# Shaping an antibody around a lysine on a ribbon-helix-helix protein

A lysine sits near the end of a helix in the target, a ribbon-helix-helix domain-containing protein from Alphaproteobacteria. Its long hydrocarbon side chain ends in a positive tip.

Target: MVTDIPDTSTRIRKRSVTIAGHATSVSLEEAFWQALKNIAKSRGLSLNAQISEIDGARPETKPGNLSSAIRVFVLRNSAP

Starting antibody Fv: VH: QVQLVQSGAEVKKPGESVKVSCKASGYTFTDYLIHWVRQAPGQGLEWMGWIWPKNGNTQYNEKFKGRVTITADKSTSTAYMELSSLRSEDTAVYYCARMDDDVSYWGQGTTVTVSS VL: DIQMTQSPSSLSASVGDRVTITCKASQNISIFLAWYQQKPGKAPKLLISSASSLASGVPSRFSGSGSGTDFTLTISSLQPEDFATYFCQQYSTGARTFGQGTKVEIK

Computed backbone of the complex, before any changes:
């Protein structure tokens, strides 16, 4: 029997965040939003503070987008 | 609908301990940190620490030097703050709070009076 | 440990006045500063987060500015209900630090 229960974990959700005084739009899959929120809570940080830390840690000479940096951060900071 | 309801006022003597409760409702208790903040009469706000009820993880203000313990009971959606070795300087209103990026929710406050 | 210093400690003002309160952080906190209003016998109420973002239901006469170490709360035209104590709070790390507060009184 084929299940029709939708999996929303891969659904992209766009959120506005403020970084260095500028509103910036970030698009991530819902699973990545949830993982990022949990990492931030484990550190006592707000979601925006966590995202700002990730943004500030990017190499200035590598211009990859913020969404990609967040996904990599989540991968590196998730359980082994 | 988010509510934080705290236990009633306490009168204590120096050297005793106090344990204040904070019952949460209207949201998923394990999804958010609970902070504790105190305010002595006529004074400013002082952050004491937080707990993440999901796993019991905490961070404390170093000023309290191991005198504060924050716990949570997931089954009752209740956070607790215990302050030991009370001094008269610990007389204050104690608040629990949920402090999100763009909204905050505060308990009504619990007055703790420490007097000889 | 990050210290937050507010100025002034208190001020007297009349209805309609423009009021400015400053907050200085002992180190760079980026934009992770909130402003709270507290009236006697009440819990604090969030006014502004992320240095300049107005919380839901807060009147537009309140505004915040700054980044790094220097922050300002402005009330463009003081109203009777604005006589209260105001606190800044940093949240750039896991710990939270409040300023000492600024009491705004009727002149």
């Amino acid at each position: 029997m084929v299940t029709d229960i939708p999996d929303t974990s891969t659904r992209i959700r766009k959120r506005s965040v403020t970084i260095a005084g500028h509103a910036t739009s970030v698009s991530l899959e819902e699973a990545f939003w949830q993982a990022l929120k949990n990492i931030a809570k484990s550190r006592g940080l707000s979601l925006n503070a966590q995202i700002s830390e990730i943004d500030g840690a990017r190499p200035e000479t590598k211009p990859g987008n913020l969404s990609s940096a967040i996904r990599v951060f989540v991968l590196r900071n998730s359980a082994p | 609908q988010v509510q934080l309801v705290q236990s009633g006022a306490e009168v204590k003597k120096p050297g005793e301990s106090v344990k204040v409760s904070c019952k949460a409702s209207g949201y998923t208790f394990t999804d958010y940190l609970i902070h504790w903040v105190r305010q002595a009469p006529g004074q400013g706000l002082e952050w004491m620490g937080w707990i993440w009820p999901k796993n019991g993880n905490t961070q404390y203000n170093e000023k309290f030097k191991g005198r504060v313990t924050i716990t949570a009971d997931k089954s009752t959606s209740t956070a607790y703050m215990e302050l030991s070795s009370l001094r008269s300087e610990d007389t204050a209103v104690y608040y629990c709070a949920r402090m999100d990026d763009d909204v905050s929710y505060w308990g009504q406050g619990t007055t703790v009076t420490v007097s000889s | 440990d990050i210290q937050m210093t507010q100025s002034p400690s208190s001020l007297s003002a009349s209805v309609g006045d423009r009021v400015t309160i400053t907050c200085k952080a002992s180190q760079n906190i980026s934009i992770f500063l909130a402003w709270y209003q507290q009236k006697p016998g009440k819990a604090p109420k969030l006014l502004i987060s992320s240095a300049s973002s107005l919380a839901s239901g807060v009147p537009s006469r309140f505004s915040g500015s700054g980044s790094g170490t220097d922050f300002t709360l402005t009330i463009s035209s003081l109203q009777p209900e604005d006589f209260a104590t105001y606190f800044c709070q940093q949240y750039s790390t896991g710990a939270r630090t409040f300023g000492q507060g600024t009491k705004v009184e009727i002149k």

All structures and binding effects described here are computed, and none is measured at the bench. Antibody residues are marked heavy or light and numbered sequentially along each chain. Unmarked residues, such as that lysine, K41, are the target's. Each mutant is compared with the baseline, the best design so far, and its swaps carry forward only if it becomes the new baseline.

## The stretch from K41 to S52

Q: What happens with heavy L33Y in CDR-H1, light F32M in CDR-L1 and light Y91F in CDR-L3?

A: The predicted effect is strongly negative. In the baseline, heavy L33 rests on K41 and G44, light F32 covers N48, A49 and S52, and light Y91 meets S46. The mutant cannot be placed reliably, and the damage cannot be traced to one swap.

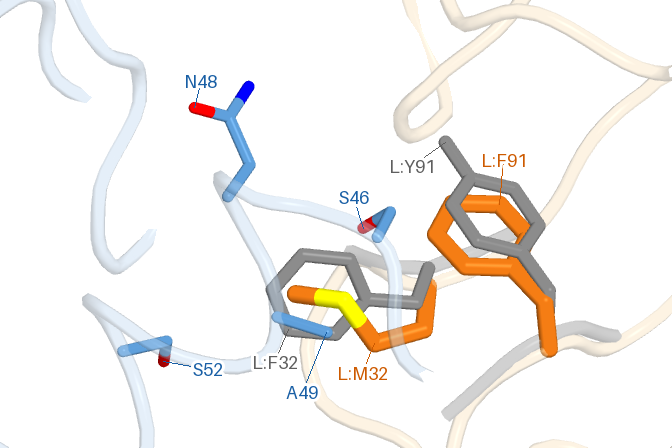
Light F32M and Y91F are overlaid on the baseline pose near S46, N48, A49 and S52, with old side chains gray, new ones orange and target residues blue. Only one of the repeated predictions is pictured each time, with dashes for its possible hydrogen bonds; some don't hold up in repeat predictions, and the text doesn't count them.

Q: How about heavy D31N in CDR-H1, with light F32L and light Y91D?

A: This mutant scores far below the baseline, and its placement is uncertain. Heavy D31 makes a backbone hydrogen bond to K41, which asparagine could in principle keep. Suspicion therefore falls on removing two light-chain rings, though neither swap is tested alone.

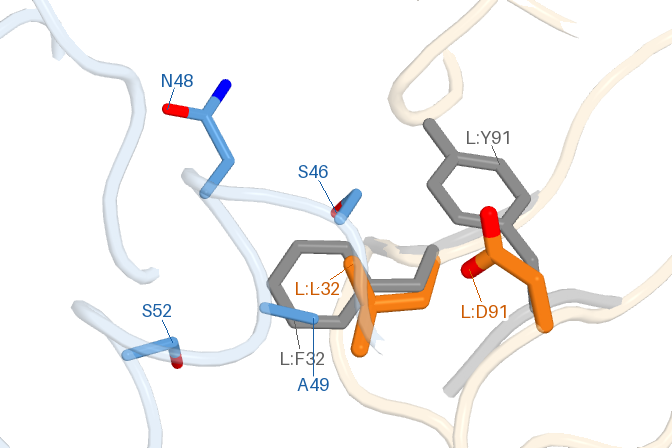
Light F32L and Y91D are overlaid on the baseline pose beside S46, N48, A49 and S52.

Q: What do heavy D31E, heavy L33W and, in CDR-L2, light S50T do?

A: The modelled interface deteriorates sharply, leaving no dependable pose. All three side chains grow, two beside K41 and one where light S50 grazes N48, so crowding is a possible cause.

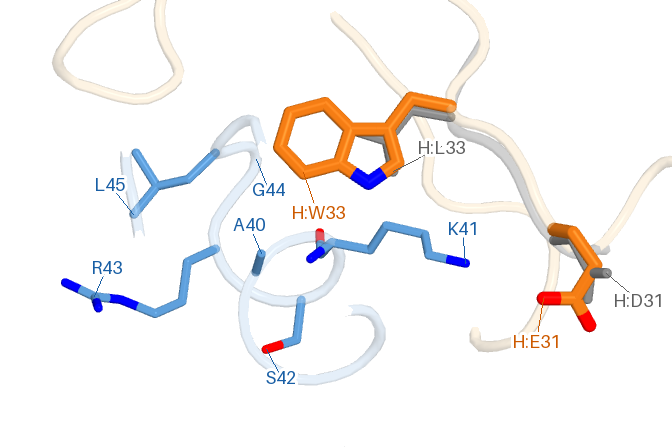
Heavy L33W and D31E are overlaid on the baseline pose along A40 to L45.

Q: And heavy L33N alone?

A: It is predicted to bind better and becomes the baseline. Leucine only presses against K41 and G44, whereas asparagine stays against K41 and hydrogen-bonds to its backbone. A small amide seems to suit this helix end, enough to outweigh the loss of heavy D31's bond to K41.

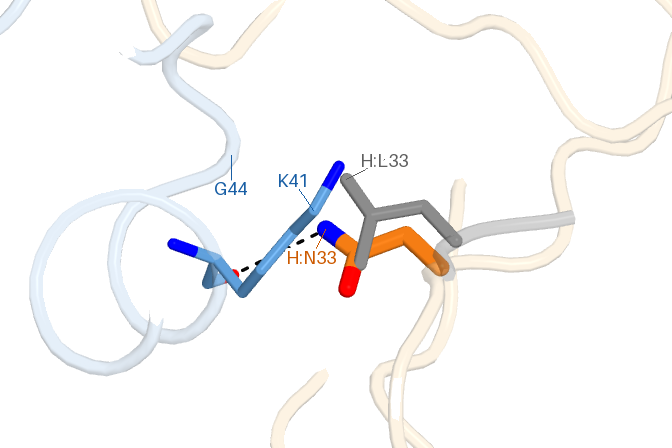
Heavy L33N is shown with K41 and G44.

## The helix face at N38, K41 and S42, and its neighbors

Q: What follows from heavy W52Y in CDR-H2, heavy D101T in CDR-H3 and light I31T in CDR-L1?

A: Predicted binding is much worse. Beforehand, heavy W52 spans N38, K41 and S42, heavy D101 touches S46, and light I31 leans on T18. All three change at once, and without a trustworthy pose their effects remain unclear.

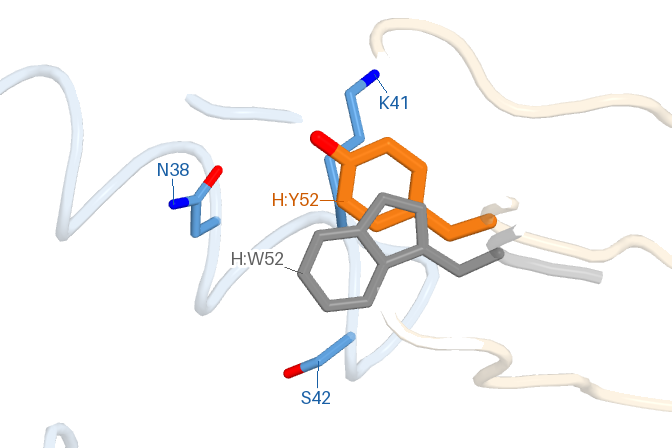
Heavy W52Y is overlaid on the baseline pose near N38, K41 and S42.

Q: How does CDR-H1 respond to heavy Y32D with heavy N33E?

A: The mutant scores far below the baseline and has no clear placement. Heavy Y32 only brushes K41, but heavy N33 supplies the backbone bond. Glutamate is longer and lacks the amide's hydrogen-bond donor, which may explain the loss.

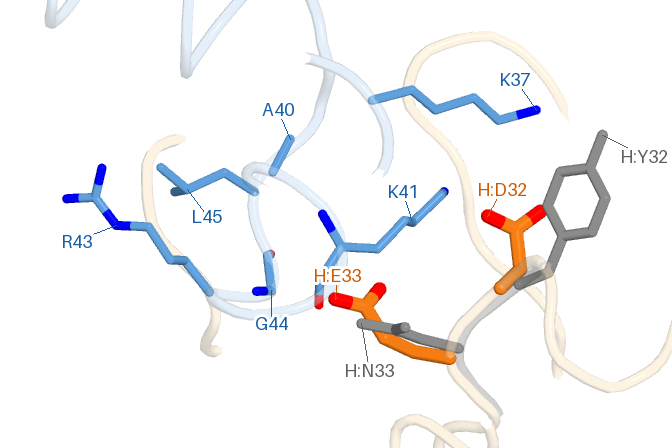
Heavy N33E and Y32D are overlaid on the baseline pose near K37, K41 and G44.

Q: What if heavy Y32D comes with heavy W52F and light F32E instead?

A: The modelled interface improves, and all three swaps enter the baseline. Heavy D32 forms a salt bridge with K41, and heavy F52 keeps tryptophan's partners with a smaller ring. Light E32 trades aromatic packing for hydrogen bonds to S46 and N48, plausibly a better match for that polar patch. Elsewhere, heavy D100 pairs with K41, heavy K54 bonds to N38 and heavy W50 reaches S42. The credit belongs to the combination.

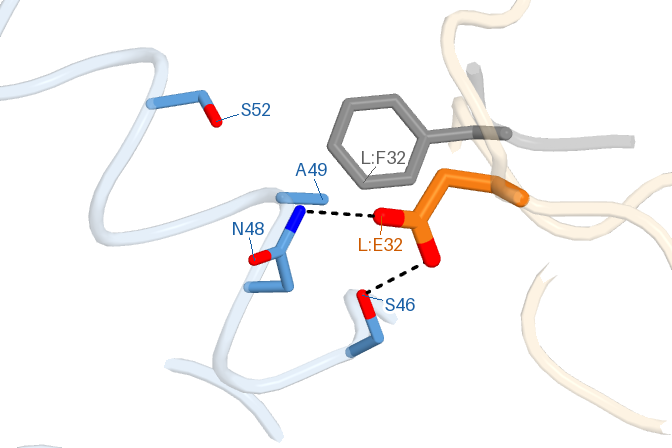
Light F32E is shown with S46, N48, A49 and S52.

Q: What comes of heavy N55Y in CDR-H2 plus light S30N in CDR-L1?

A: The predicted effect is positive, giving a new baseline. Heavy Y55 lies against S42, which asparagine hardly reaches, while heavy W50 loses that contact. Light N30 skims T18, G21, N48 and S52, where serine has no lasting partner. Either swap may help by widening the interface.

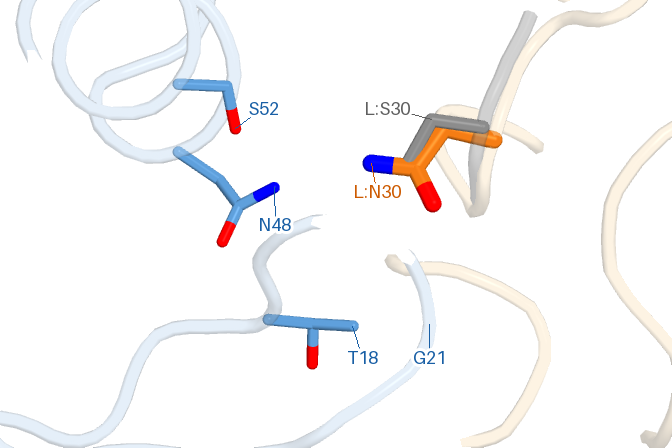
Light S30N is shown with T18, G21, N48 and S52.

## CDR-H1 and the surrounding loops

Q: What does restoring two starting residues, through heavy D32Y and light E32F, do?

A: The mutant is predicted to bind far worse, and in a different pose. Heavy Y32 leaves K41 and grazes G56 and R58 to E60. Light F32 leaves S46 and N48 for I39, R43, F73 and N77. The two acids, taken together, appear to help position the antibody.

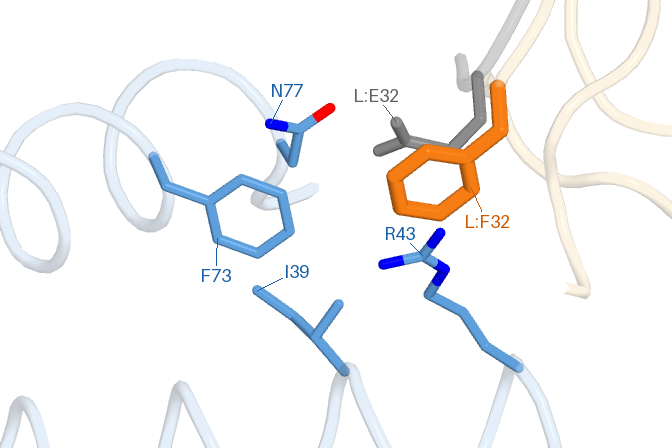
Light E32F is shown near I39, R43, F73 and N77, with the old binder overlaid on the new pose.

Q: What about heavy N33D, heavy Y55F and light Y91D?

A: The modelled interface deteriorates badly, with no reliable pose. Aspartate cannot donate heavy N33's hydrogen bond to the K41 backbone, light Y91D removes the ring against S46, and heavy Y55F drops a hydroxyl near S42. The first two look more disruptive, but none is isolated.

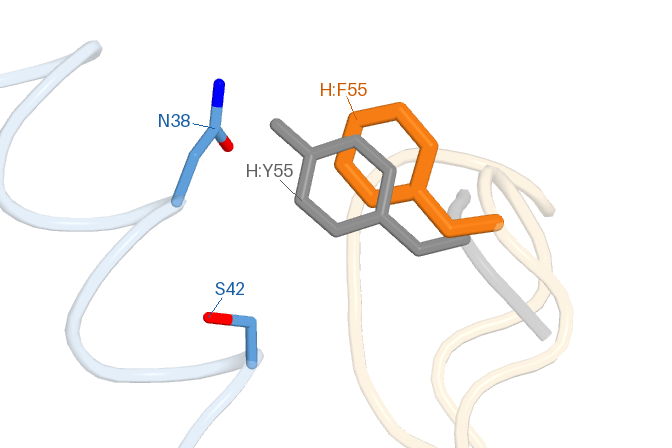
Heavy Y55F is overlaid on the baseline pose near N38 and S42.

Q: How about heavy D32S with light S92T in CDR-L3?

A: Predicted binding is essentially unchanged, so the baseline stays. Heavy S32 gives up the salt bridge and only just reaches K41, while light T92 keeps a faint contact with L45 and adds one with A49. That salt bridge seems dispensable here, unless the threonine compensates.

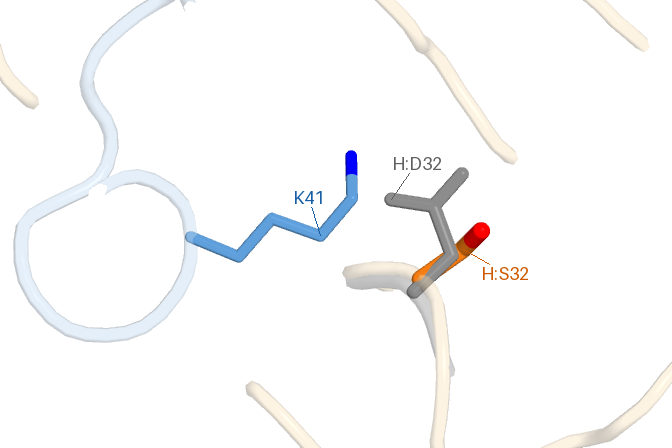
Heavy D32S is shown with K41.

Q: What do heavy N33W, heavy Y55S and, also in CDR-H2, heavy N57H bring?

A: The mutant scores below the baseline. Heavy W33 retains the K41 backbone bond and adds G44 and L45, heavy S55 hydrogen-bonds to S42 instead of covering it, and heavy H57 keeps asparagine's bond to the S42 backbone. Light R96 gains a bond to the G44 backbone, while heavy D32 stops leaning on K41. These contacts do not clearly explain the drop.

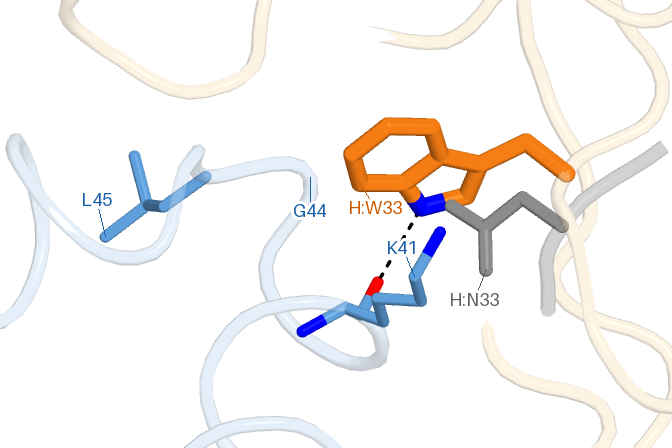
Heavy N33W is shown with K41, G44 and L45.

Q: And light I31E alone?

A: Its predicted effect is negative. Glutamate touches T18 as isoleucine does and adds a hydrogen bond to the G21 backbone. One new bond may not repay the cost of partly removing a charge from water.

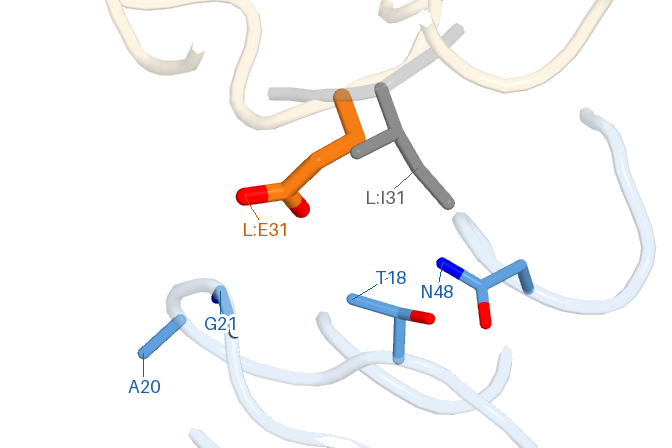
Light I31E is shown with T18, A20, G21 and N48.

Q: What happens with heavy N33P, light N30S and light E32F?

A: This mutant is predicted to bind far worse. Proline still touches K41 but cannot donate the backbone bond, light S30 loses asparagine's faint contacts, and light F32 replaces the bonds to S46 and N48 with packing on N48, A49 and S52. Heavy D31 regains its bond to K41, but heavy D100 loses its salt bridge. The net loss of polar contacts is a likely cause.

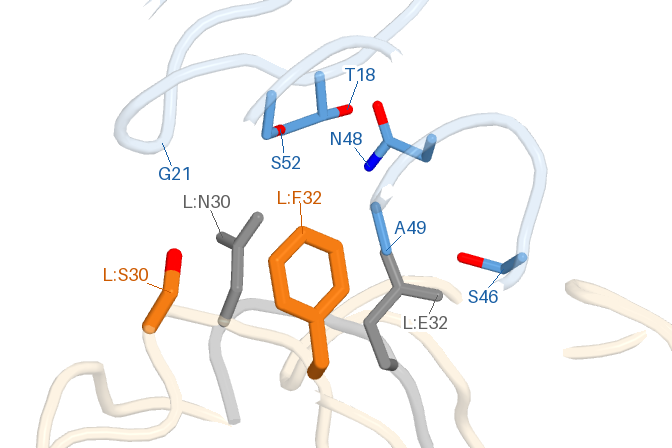
Light E32F and N30S are shown with T18, G21, S46, N48, A49 and S52.

## CDR-H2 beside S42

Q: What does heavy N57Y do by itself?

A: The modelled interface deteriorates. Tyrosine rests on S42 without asparagine's bond to its backbone, and heavy Y55 shifts from S42 to A79. The two rings may be competing for one small residue.

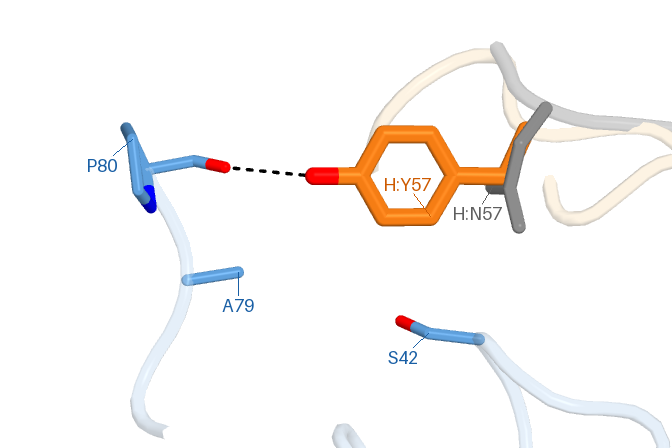
Heavy N57Y is shown with S42, A79 and P80.

Q: What about heavy N57S, with light S53R in CDR-L2 and light S92A?

A: It scores above the baseline and replaces it. Heavy S57 also exchanges the backbone bond for packing on S42, but its small size may leave room for its neighbors: heavy W50 returns to S42 and heavy Y55 reaches N38. Heavy D101 leaves S46 and takes over heavy D100's salt bridge with K41. Light R53, like serine, has no lasting partner, and light A92 only grazes L45 and A49. No single swap can claim the gain.

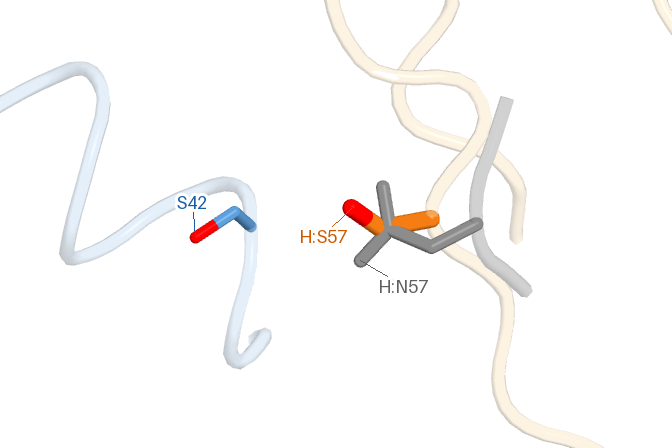
Heavy N57S is shown with S42.

## The whole interface

That mutant is the overall best, predicted to bind far better than the start, with a confidently modelled interface.

Final antibody Fv: VH: QVQLVQSGAEVKKPGESVKVSCKASGYTFTDDNIHWVRQAPGQGLEWMGWIFPKYGSTQYNEKFKGRVTITADKSTSTAYMELSSLRSEDTAVYYCARMDDDVSYWGQGTTVTVSS VL: DIQMTQSPSSLSASVGDRVTITCKASQNINIELAWYQQKPGKAPKLLISSASRLASGVPSRFSGSGSGTDFTLTISSLQPEDFATYFCQQYATGARTFGQGTKVEIK

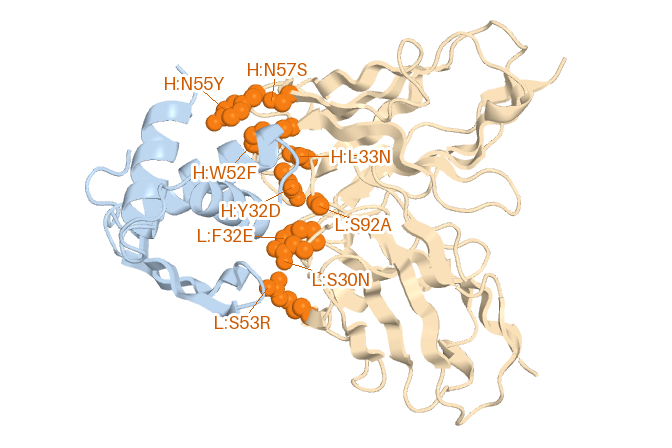
The final complex is shown with the target pale blue, the antibody pale orange and side chains that differ from the start as orange spheres.

The predictions favor surrounding K41, with a small hydrogen-bond donor at heavy 33 for its backbone and nearby acids for its charge. Heavy D32 and heavy D101 supply those acids, though the former appears replaceable. Along N38 to G44, they favor rings at heavy 50, 52 and 55 beside a small residue at heavy 57. The favored light chain offers glutamate at 32 to S46 and N48, and keeps tyrosine at 91 against S46 and nonpolar isoleucine at 31 against T18.

Single swaps argue against glutamate at light 31 and tyrosine at heavy 57. Acids, proline or large rings at heavy 33, aspartate at light 91 and a return to phenylalanine at light 32 also look best avoided, though those predictions come only from combined swaps.